# Side-chain substitutions in a minibinder against ATP synthase subunit delta

The target was subunit delta of the ATP synthase from Methylococcus capsulatus. The site lay toward the end of its sequence, where hydrophobic helix surfaces adjoin short strands and loops with exposed backbone. All structures and binding changes described here came from computation, and none was seen in an experiment.

Target sequence: MSELTTLARPYAVAVFKAAKEAGNIQEWADMLEFLKQVMADPLMQRAASDPKAGKDRFIAKFLDLCKGHVIPEGENFIRLLASNGRLGLVGTIADMFAEFRAEEEGYVDVDVITAYPLEESETTNLNALVEKWMSRKGRLHVTVDESLIAGVVLRAGGRVVDASVHGQLQRLAKRLSN

Starting binder sequence: MSRRRRSRRERALEFAEEYLETLEDLRKRGEARRFSGRLLEALLSGNFEEIWRTRREFVEAFLEVLEERRRRRRRRR

Backbone model:
């Protein structure tokens, strides 16, 4: 439904941005999934689009129905959708939010080149660092390259973090051989 | 047999061997692993200044072992 997607996109983008800034993506996702299930009912869809019902009365009844499933910021969001006649978009908004979340939480492939075989604890700590550093789940590909002599090199997304002695050794060897 | 061939190539090969032997000595002493641990810990804490300091200290350790090996060679043990 490209028309529904077009109408829903501004709301989905705004909500996802707000959820990221507030650090409550999971709570928003749970609420949106609940709203999607409620609005999947054809009777609810018709009630939300009925021009004869007062918007304020409908909104109050709708929020009462959703009691216990709506986060504080979500109440304002629901009021906005309902007042604009857009509550029927909430299923599409939830789907787009889930897509944005999946893209945001997708894996980062990280090449780890290390001078020595990593212990399991070292690999675990490095994975945690990548996840913290990139704000995404990491997938580490570890390769041992003894020519580094000491340390580790991380490669991700065209960026390199070099925590090895390799460069220093190359410069030292050049200076000592002259 | 005399090693009086002082060509640039000959000196480079002799240094290359000495360099590699020094690296292997550092490895056998566990120094390569010790410095690896420090580098990893500094990376994990986001302390890039410590990474640079550790690199400098590694070069110093290399030079110390190189000098030890040169002195030992002259003294016959």
């Amino acid at each position: 439904m490209s028309e529904l997607t077009t109408l829903a996109r501004p709301y989905a983008v705004a909500v996802f941005k707000a959820a990221k800034e507030a650090g409550n993506i999971q709570e928003w996702a749970d609420m949106l999934e609940f709203l999607k299930q409620v609005m999947a009912d054809p009777l609810m869809q018709r009630a939300a689009s009925d021009p004869k019902a007062g918007k304020d009365r409908f909104i109050a009844k709708f929020l009462d129905l959703c009691k216990g499933h709506v986060i504080p910021e979500g109440e304002n969001f629901i009021r906005l959708l309902a007042s604009n006649g857009r509550l029927g978009l909430v299923g599409t908004i939830a789907d787009m939010f889930a897509e944005f979340r999946a893209e945001e939480e997708g894996y980062v492939d990280v090449d780890v080149i290390t001078a020595y075989p990593l212990e399991e604890s070292e690999t675990t700590n490095l994975n945690a660092l990548v996840e913290k550093w990139m704000s995404r789940k990491g997938r580490l590909h570890v390769t041992v390259d003894e020519s580094l002599i000491a340390g580790v090199v991380l490669r991700a997304g065209g960026r390199v973090v070099d925590a090895s002695v390799h460069g220093q050794l190359q410069r030292l060897a050049k200076r000592l051989s002259n | 047999m005399s090693r009086r061939r002082r060509s640039r190539r000959e000196r480079a090969l002799e240094f290359a061997e000495e360099y590699l032997e020094t690296l292997e000595d550092l490895r056998k002493r566990g120094e390569a692993r010790r410095f690896s641990g420090r580098l990893l810990e500094a990376l994990l804490s986001g302390n890039f200044e410590e990474i640079w300091r550790t690199r400098r200290e590694f070069v110093e350790a290399f030079l110390e072992v190189l000098e030890e090996r040169r002195r030992r060679r002259r003294r016959r043990r």

The binder had 77 residues, so every number above 100 belongs to the target. Each mutant was made from, and compared with, the best design up to that point, called the template.

## Contacts around target I149, N125 and D162

Y19E + R27L changed binder helix 1, where Y19 rested on target A173 and R27 grazed E146 and I149. Predicted affinity fell sharply. L27 packed against I149, but E19 found no stable partner, the pose shifted, and the binder's S36 lost its hydrogen bond to the G151 backbone. Trading an aromatic ring for a charge may have unseated helix 1, though neither substitution was tested alone.

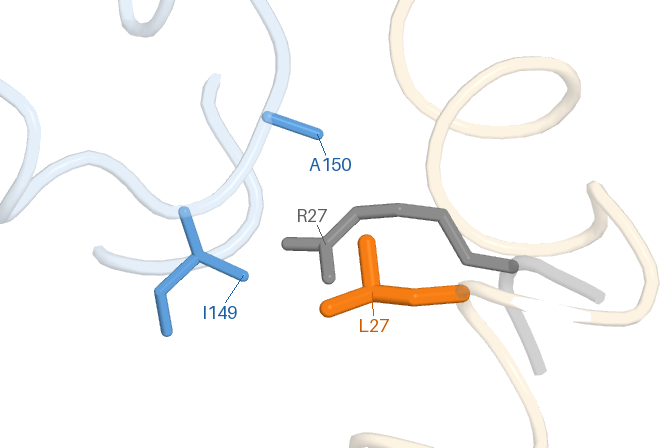
R27L near target I149 and A150, with the old binder overlaid on the new pose, the old side chain gray, the new one orange and target residues blue. These views use one predicted model apiece and draw its polar contacts as dashes; only those that persist from model to model count as bonds in the text.

L44I altered a helix 2 leucine that lay against target N125, L126 and L129. Computed binding went up, and this mutant became the template. Of those partners, I44 kept only N125. The β-branched side chain may have seated the helix better, but the contacts did not explain the gain.

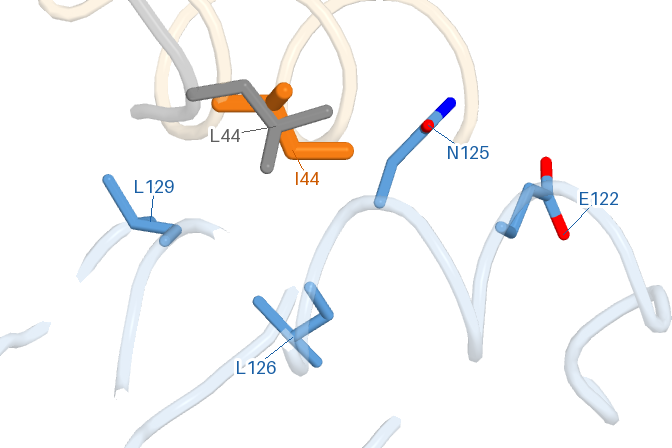
L44I with target E122, N125, L126 and L129.

R55W replaced a helix 3 arginine that hydrogen-bonded to target Q168 and the backbone of D162 and S164, and formed a salt bridge with D162. Predicted affinity fell steeply. The mutant could not be placed reliably on the target, probably because a bulky, rigid indole could not reproduce this polar network.

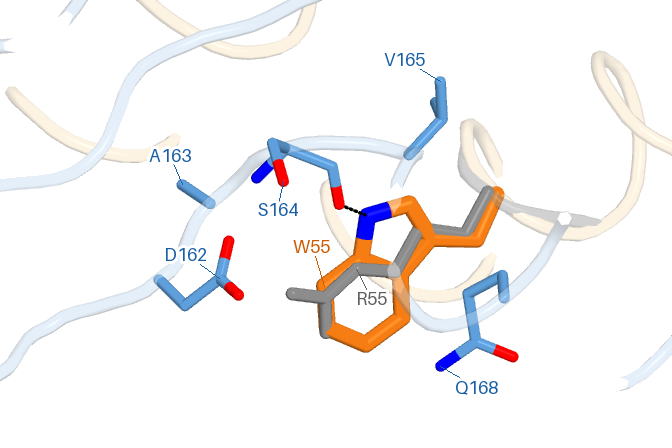
R55W with target residues D162 through V165 and Q168.

## The Y116 and G151 loops

In S36H + L66Y, the helix 2 serine had touched target Y116 and A150 and hydrogen-bonded to the G151 backbone, while the helix 3 leucine had touched L176. Predicted affinity rose, and both substitutions joined L44I in the template. H36 kept the serine's interactions and added packing on G151, and Y66 stayed on L176. Histidine plausibly filled more space while still satisfying the backbone, although the credit could not be divided.

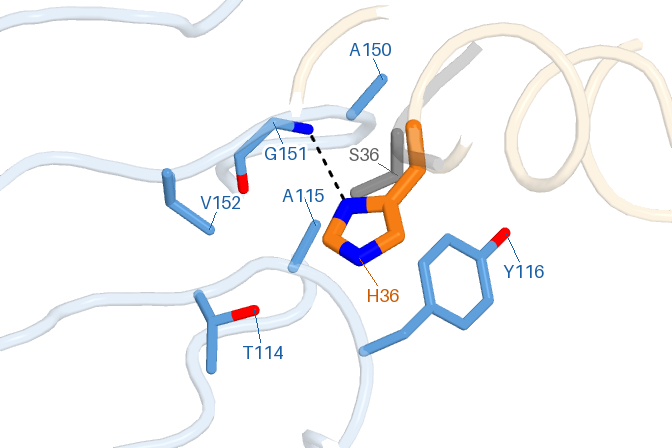
S36H with target T114 through Y116 and A150 through V152.

R27Q + R33K exchanged two arginines. In the template, R27 hydrogen-bonded to the backbone of target E146, and R33 packed on Y116 and bonded to it through its own main chain. Computed binding held level, so the template stayed. K33 preserved both interactions, whereas Q27 merely brushed I149, suggesting that the E146 bond was dispensable.

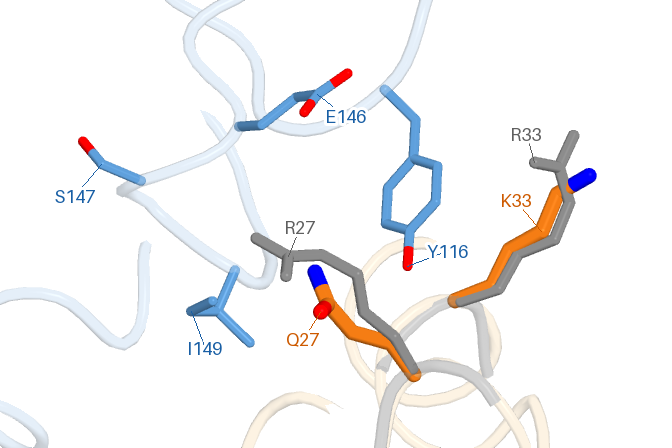
R27Q + R33K with target Y116, E146, S147 and I149.

## The D162–V165 segment and the target's last helix

F15H + R55Q combined a change to the helix 1 phenylalanine covering target A173, L176 and S177 with one to the arginine at D162, S164 and Q168. Predicted affinity scarcely moved, and the pair was not adopted. H15 reached only L176, while Q55 retained the hydrogen bonds without the salt bridge.

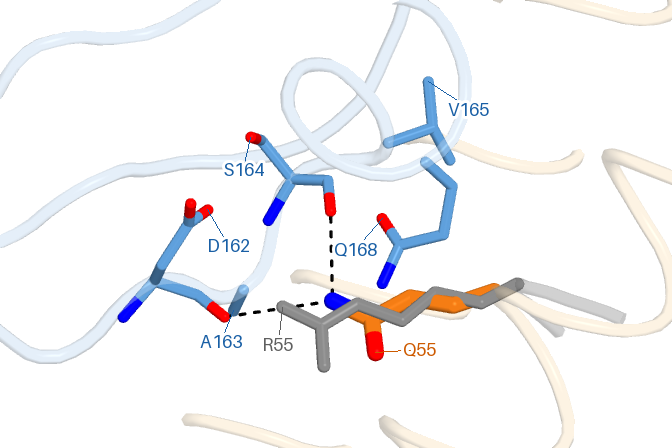
R55Q, from the double mutant, with target D162 through V165 and Q168.

R55Q was then made alone, at the same polar cluster. Computed binding was again essentially unchanged, and the template kept R55. Glutamine still bonded to target Q168 and the D162 and S164 backbone. Taken with R55W, this implied that a slim, flexible hydrogen-bonding side chain mattered more than positive charge.

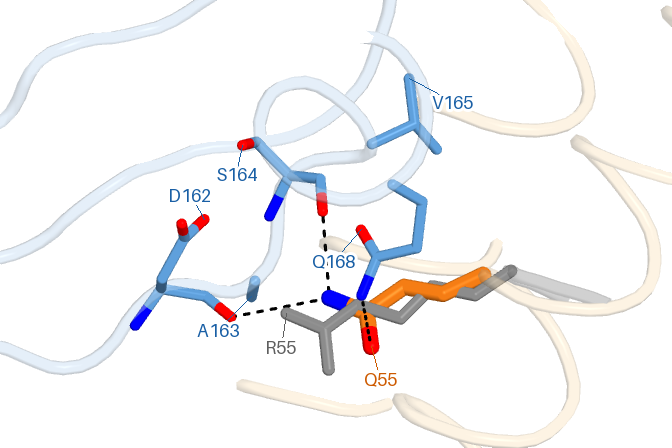
R55Q alone with target D162 through V165 and Q168.

L39Y + L63N replaced a helix 2 leucine on target A150, G151 and S164 and a helix 3 leucine on L172 and L176. There was a large fall in predicted affinity. Y39 spread onto A163 and V165, N63 hardly reached L172, and the binder's R55 lost its salt bridge. Crowding by tyrosine, or a polar amide facing leucines, could have been responsible.

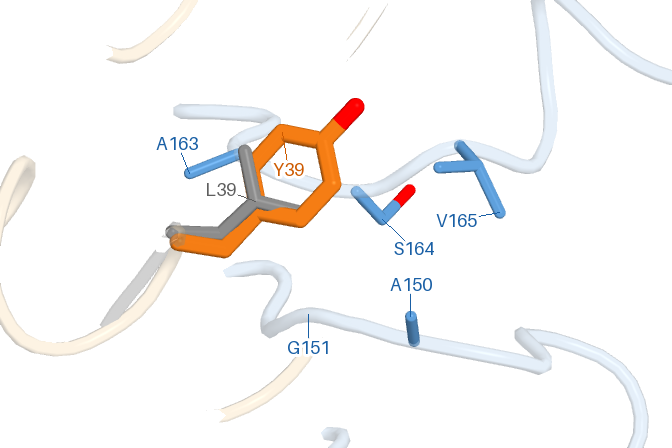
L39Y with target A150, G151 and A163 through V165.

F15Y + L63I modified the binder's contacts with target A173, L176 and S177, and with L172 and L176, respectively. Computed binding stayed about the same, leaving the template in place. Y15 kept its packing and added a hydrogen bond to the A173 backbone, while I63 held only L172. Both presumably preserved enough hydrophobic cover.

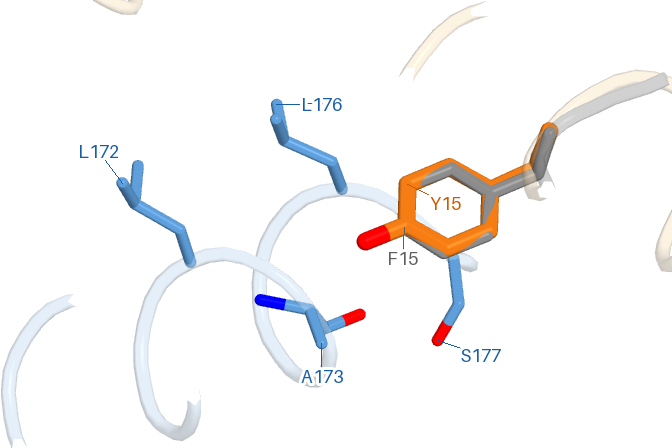
F15Y with target L172, A173, L176 and S177.

## Binder helix 2 and its neighbors

R33Y + L43Y put tyrosines in place of the arginine on target Y116 and the leucine against L129, W133 and A163. Computed binding went far down. Y33 still touched Y116 but lacked the main-chain hydrogen bond, and Y43 left its hydrophobic partners for V161. Tyrosine may have been too large for the leucine's niche, although the change at 33 could also have contributed.

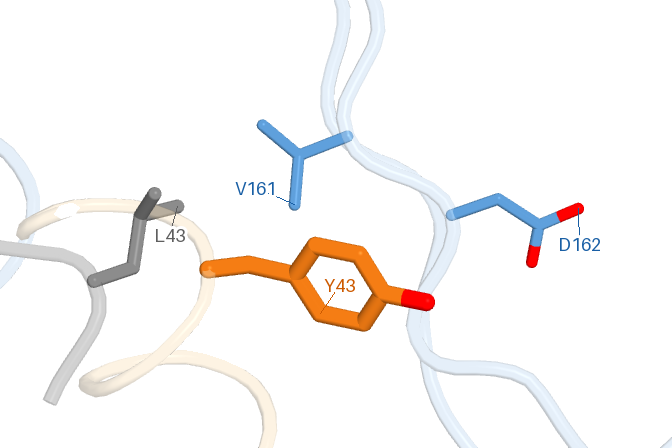
L43Y near target V161 and D162, with the old binder overlaid on the new pose.

R33L + I44L changed that same arginine at target Y116 and reverted the isoleucine, which in this template touched N125 and L126. Predicted affinity fell heavily, with no dependable pose. Leucine at 44 had been the weaker choice earlier but had still allowed docking, so R33L, or the combination, probably added to the damage.

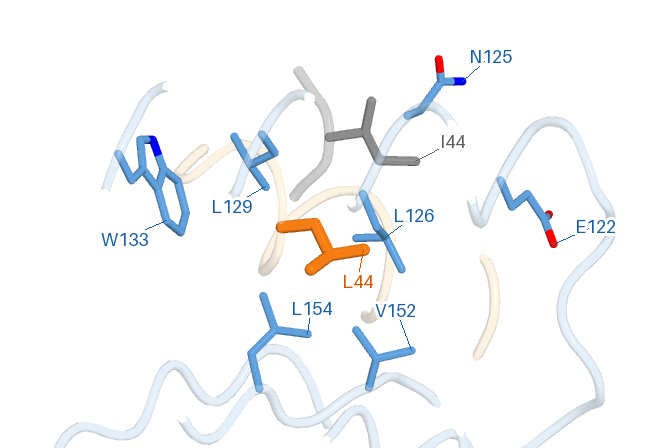
I44L overlaid on the earlier design's pose, with target E122, N125, L126, L129, W133, V152 and L154.

H36F + F48L replaced the histidine that packed on target Y116, A150 and G151 and bonded to the G151 backbone, along with a helix 3 residue lacking stable target contact. Computed binding went down. F36 additionally reached A115 but could not form the hydrogen bond, a likely cost. L48 also stayed off the target, though an effect on the binder's fold remained possible.

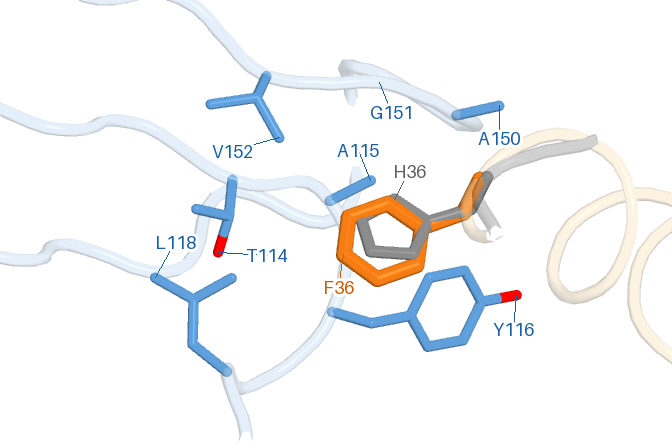
H36F with target T114 through Y116, L118 and A150 through V152.

H36Y + L63V paired another ring at that loop contact with a shorter replacement for the leucine on target L172 and L176. The fall in predicted affinity was large. Y36 bonded to the backbone of Y116 instead of G151, and V63 only skimmed L172. As with phenylalanine, losing the G151 bond may have hurt, perhaps compounded by thinner packing at 63.

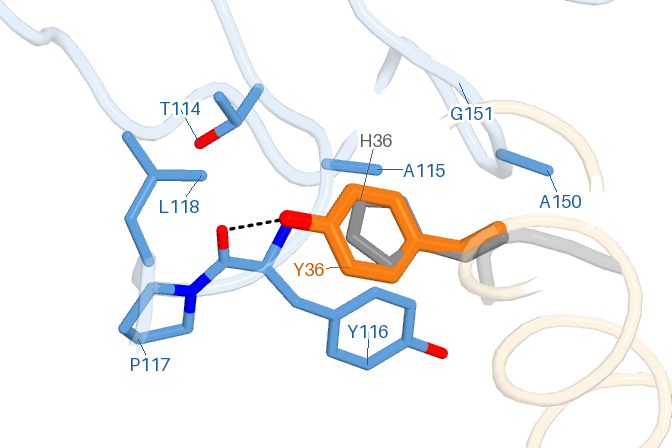
H36Y with target T114 through L118, A150 and G151.

## Binder helices 1 and 3

R71D reversed a charge late in helix 3, at a position with no lasting target contact. Computed binding showed no real change, and the substitution was not kept. D71 likewise had no partner, consistent with a position outside the interface.

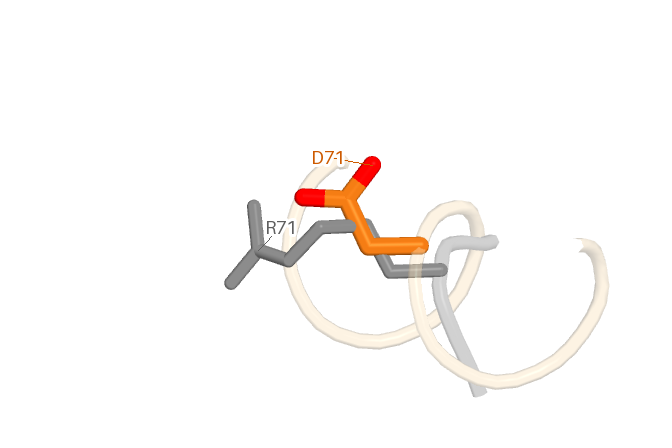
R71D, with no target residue near enough to be drawn.

L23S shortened the helix 1 leucine packed against target I149 and L169. Predicted affinity fell. S23 barely reached I149, and the binder's neighboring Y19 lost both its packing on A173 and its hydrogen bond to the L169 backbone. The leucine therefore seemed to brace helix 1 as well as bury hydrophobic surface.

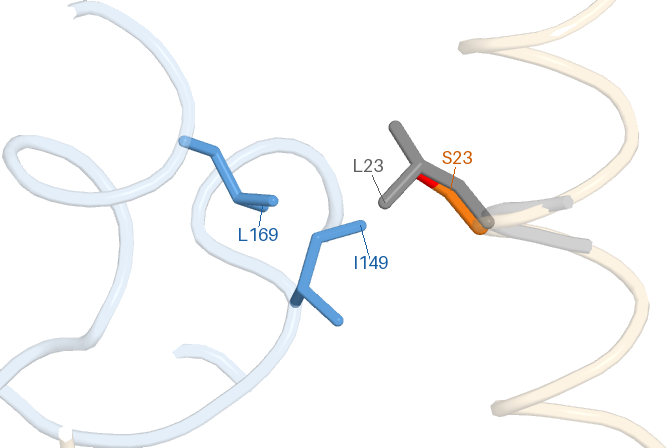
L23S with target I149 and L169.

F15V + R27H altered the phenylalanine on target A173, L176 and S177 and the arginine bonded to the E146 backbone. Predicted affinity remained similar, and the template was retained. V15 touched only L176, and H27 hydrogen-bonded to Y116 instead. Both positions again appeared permissive.

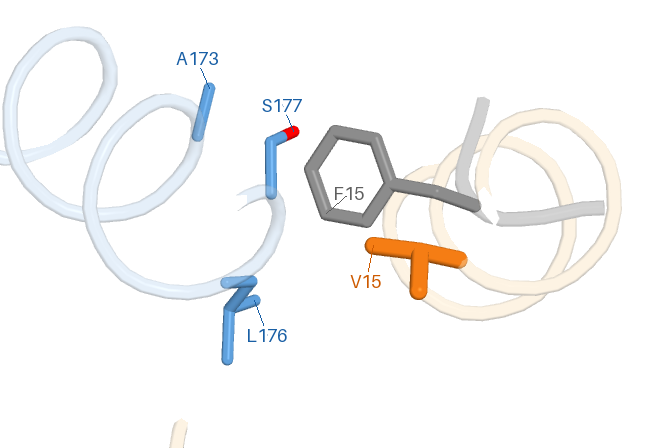
F15V with target A173, L176 and S177.

L63I, on its own, changed the leucine against target L172 and L176. Computed binding went neither up nor down appreciably, so L63 stayed. I63 kept only L172, suggesting that firm packing there sufficed.

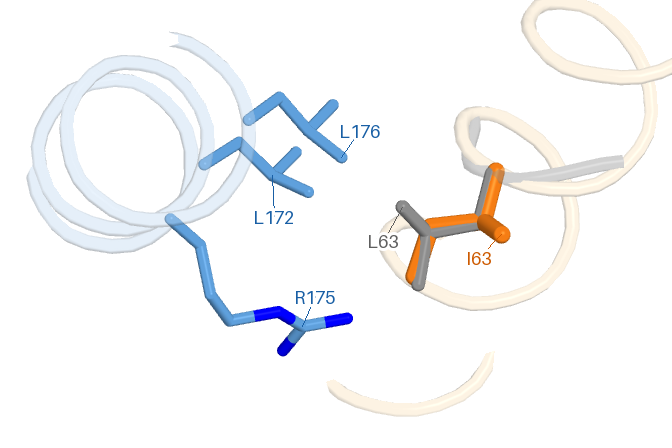
L63I with target L172, R175 and L176.

## The interface as a whole

The best design carried S36H + L44I + L66Y. Its predicted affinity was far above that of the starting binder, and its interface was modelled with confidence.

Final binder sequence: MSRRRRSRRERALEFAEEYLETLEDLRKRGEARRFHGRLLEALISGNFEEIWRTRREFVEAFLEVYEERRRRRRRRR

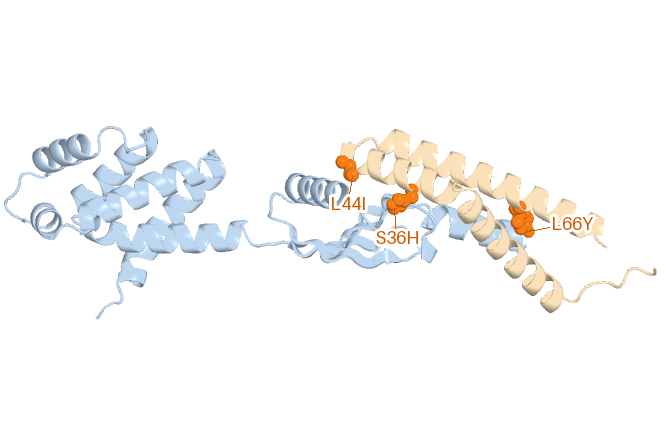
The final complex, with the target pale blue, the binder pale orange and side chains that differ from the start shown as orange spheres.

The predictions favored close-fitting hydrophobic side chains combined with hydrogen bonds to exposed target backbone. On the binder, that meant leucine at 23 against target I149 and L169, isoleucine at 44 beside N125 and L126, and leucine or isoleucine at 63 on L172. The binder's L40, F58, V59 and F62 added packing but were never varied. The favored polar anchors were histidine at 36, bonded to target G151, and arginine or glutamine at 55, bonded to D162, S164 and Q168. Arginine or lysine suited position 33 at target Y116, while 15, 27 and 71 tolerated change.

Computed binding argued most directly against tryptophan at 55 and serine at 23. Evidence from paired substitutions, and so less certain, also disfavored glutamate at 19, leucine or tyrosine at 33, phenylalanine or tyrosine at 36, tyrosine at 39 or 43, and asparagine or valine at 63.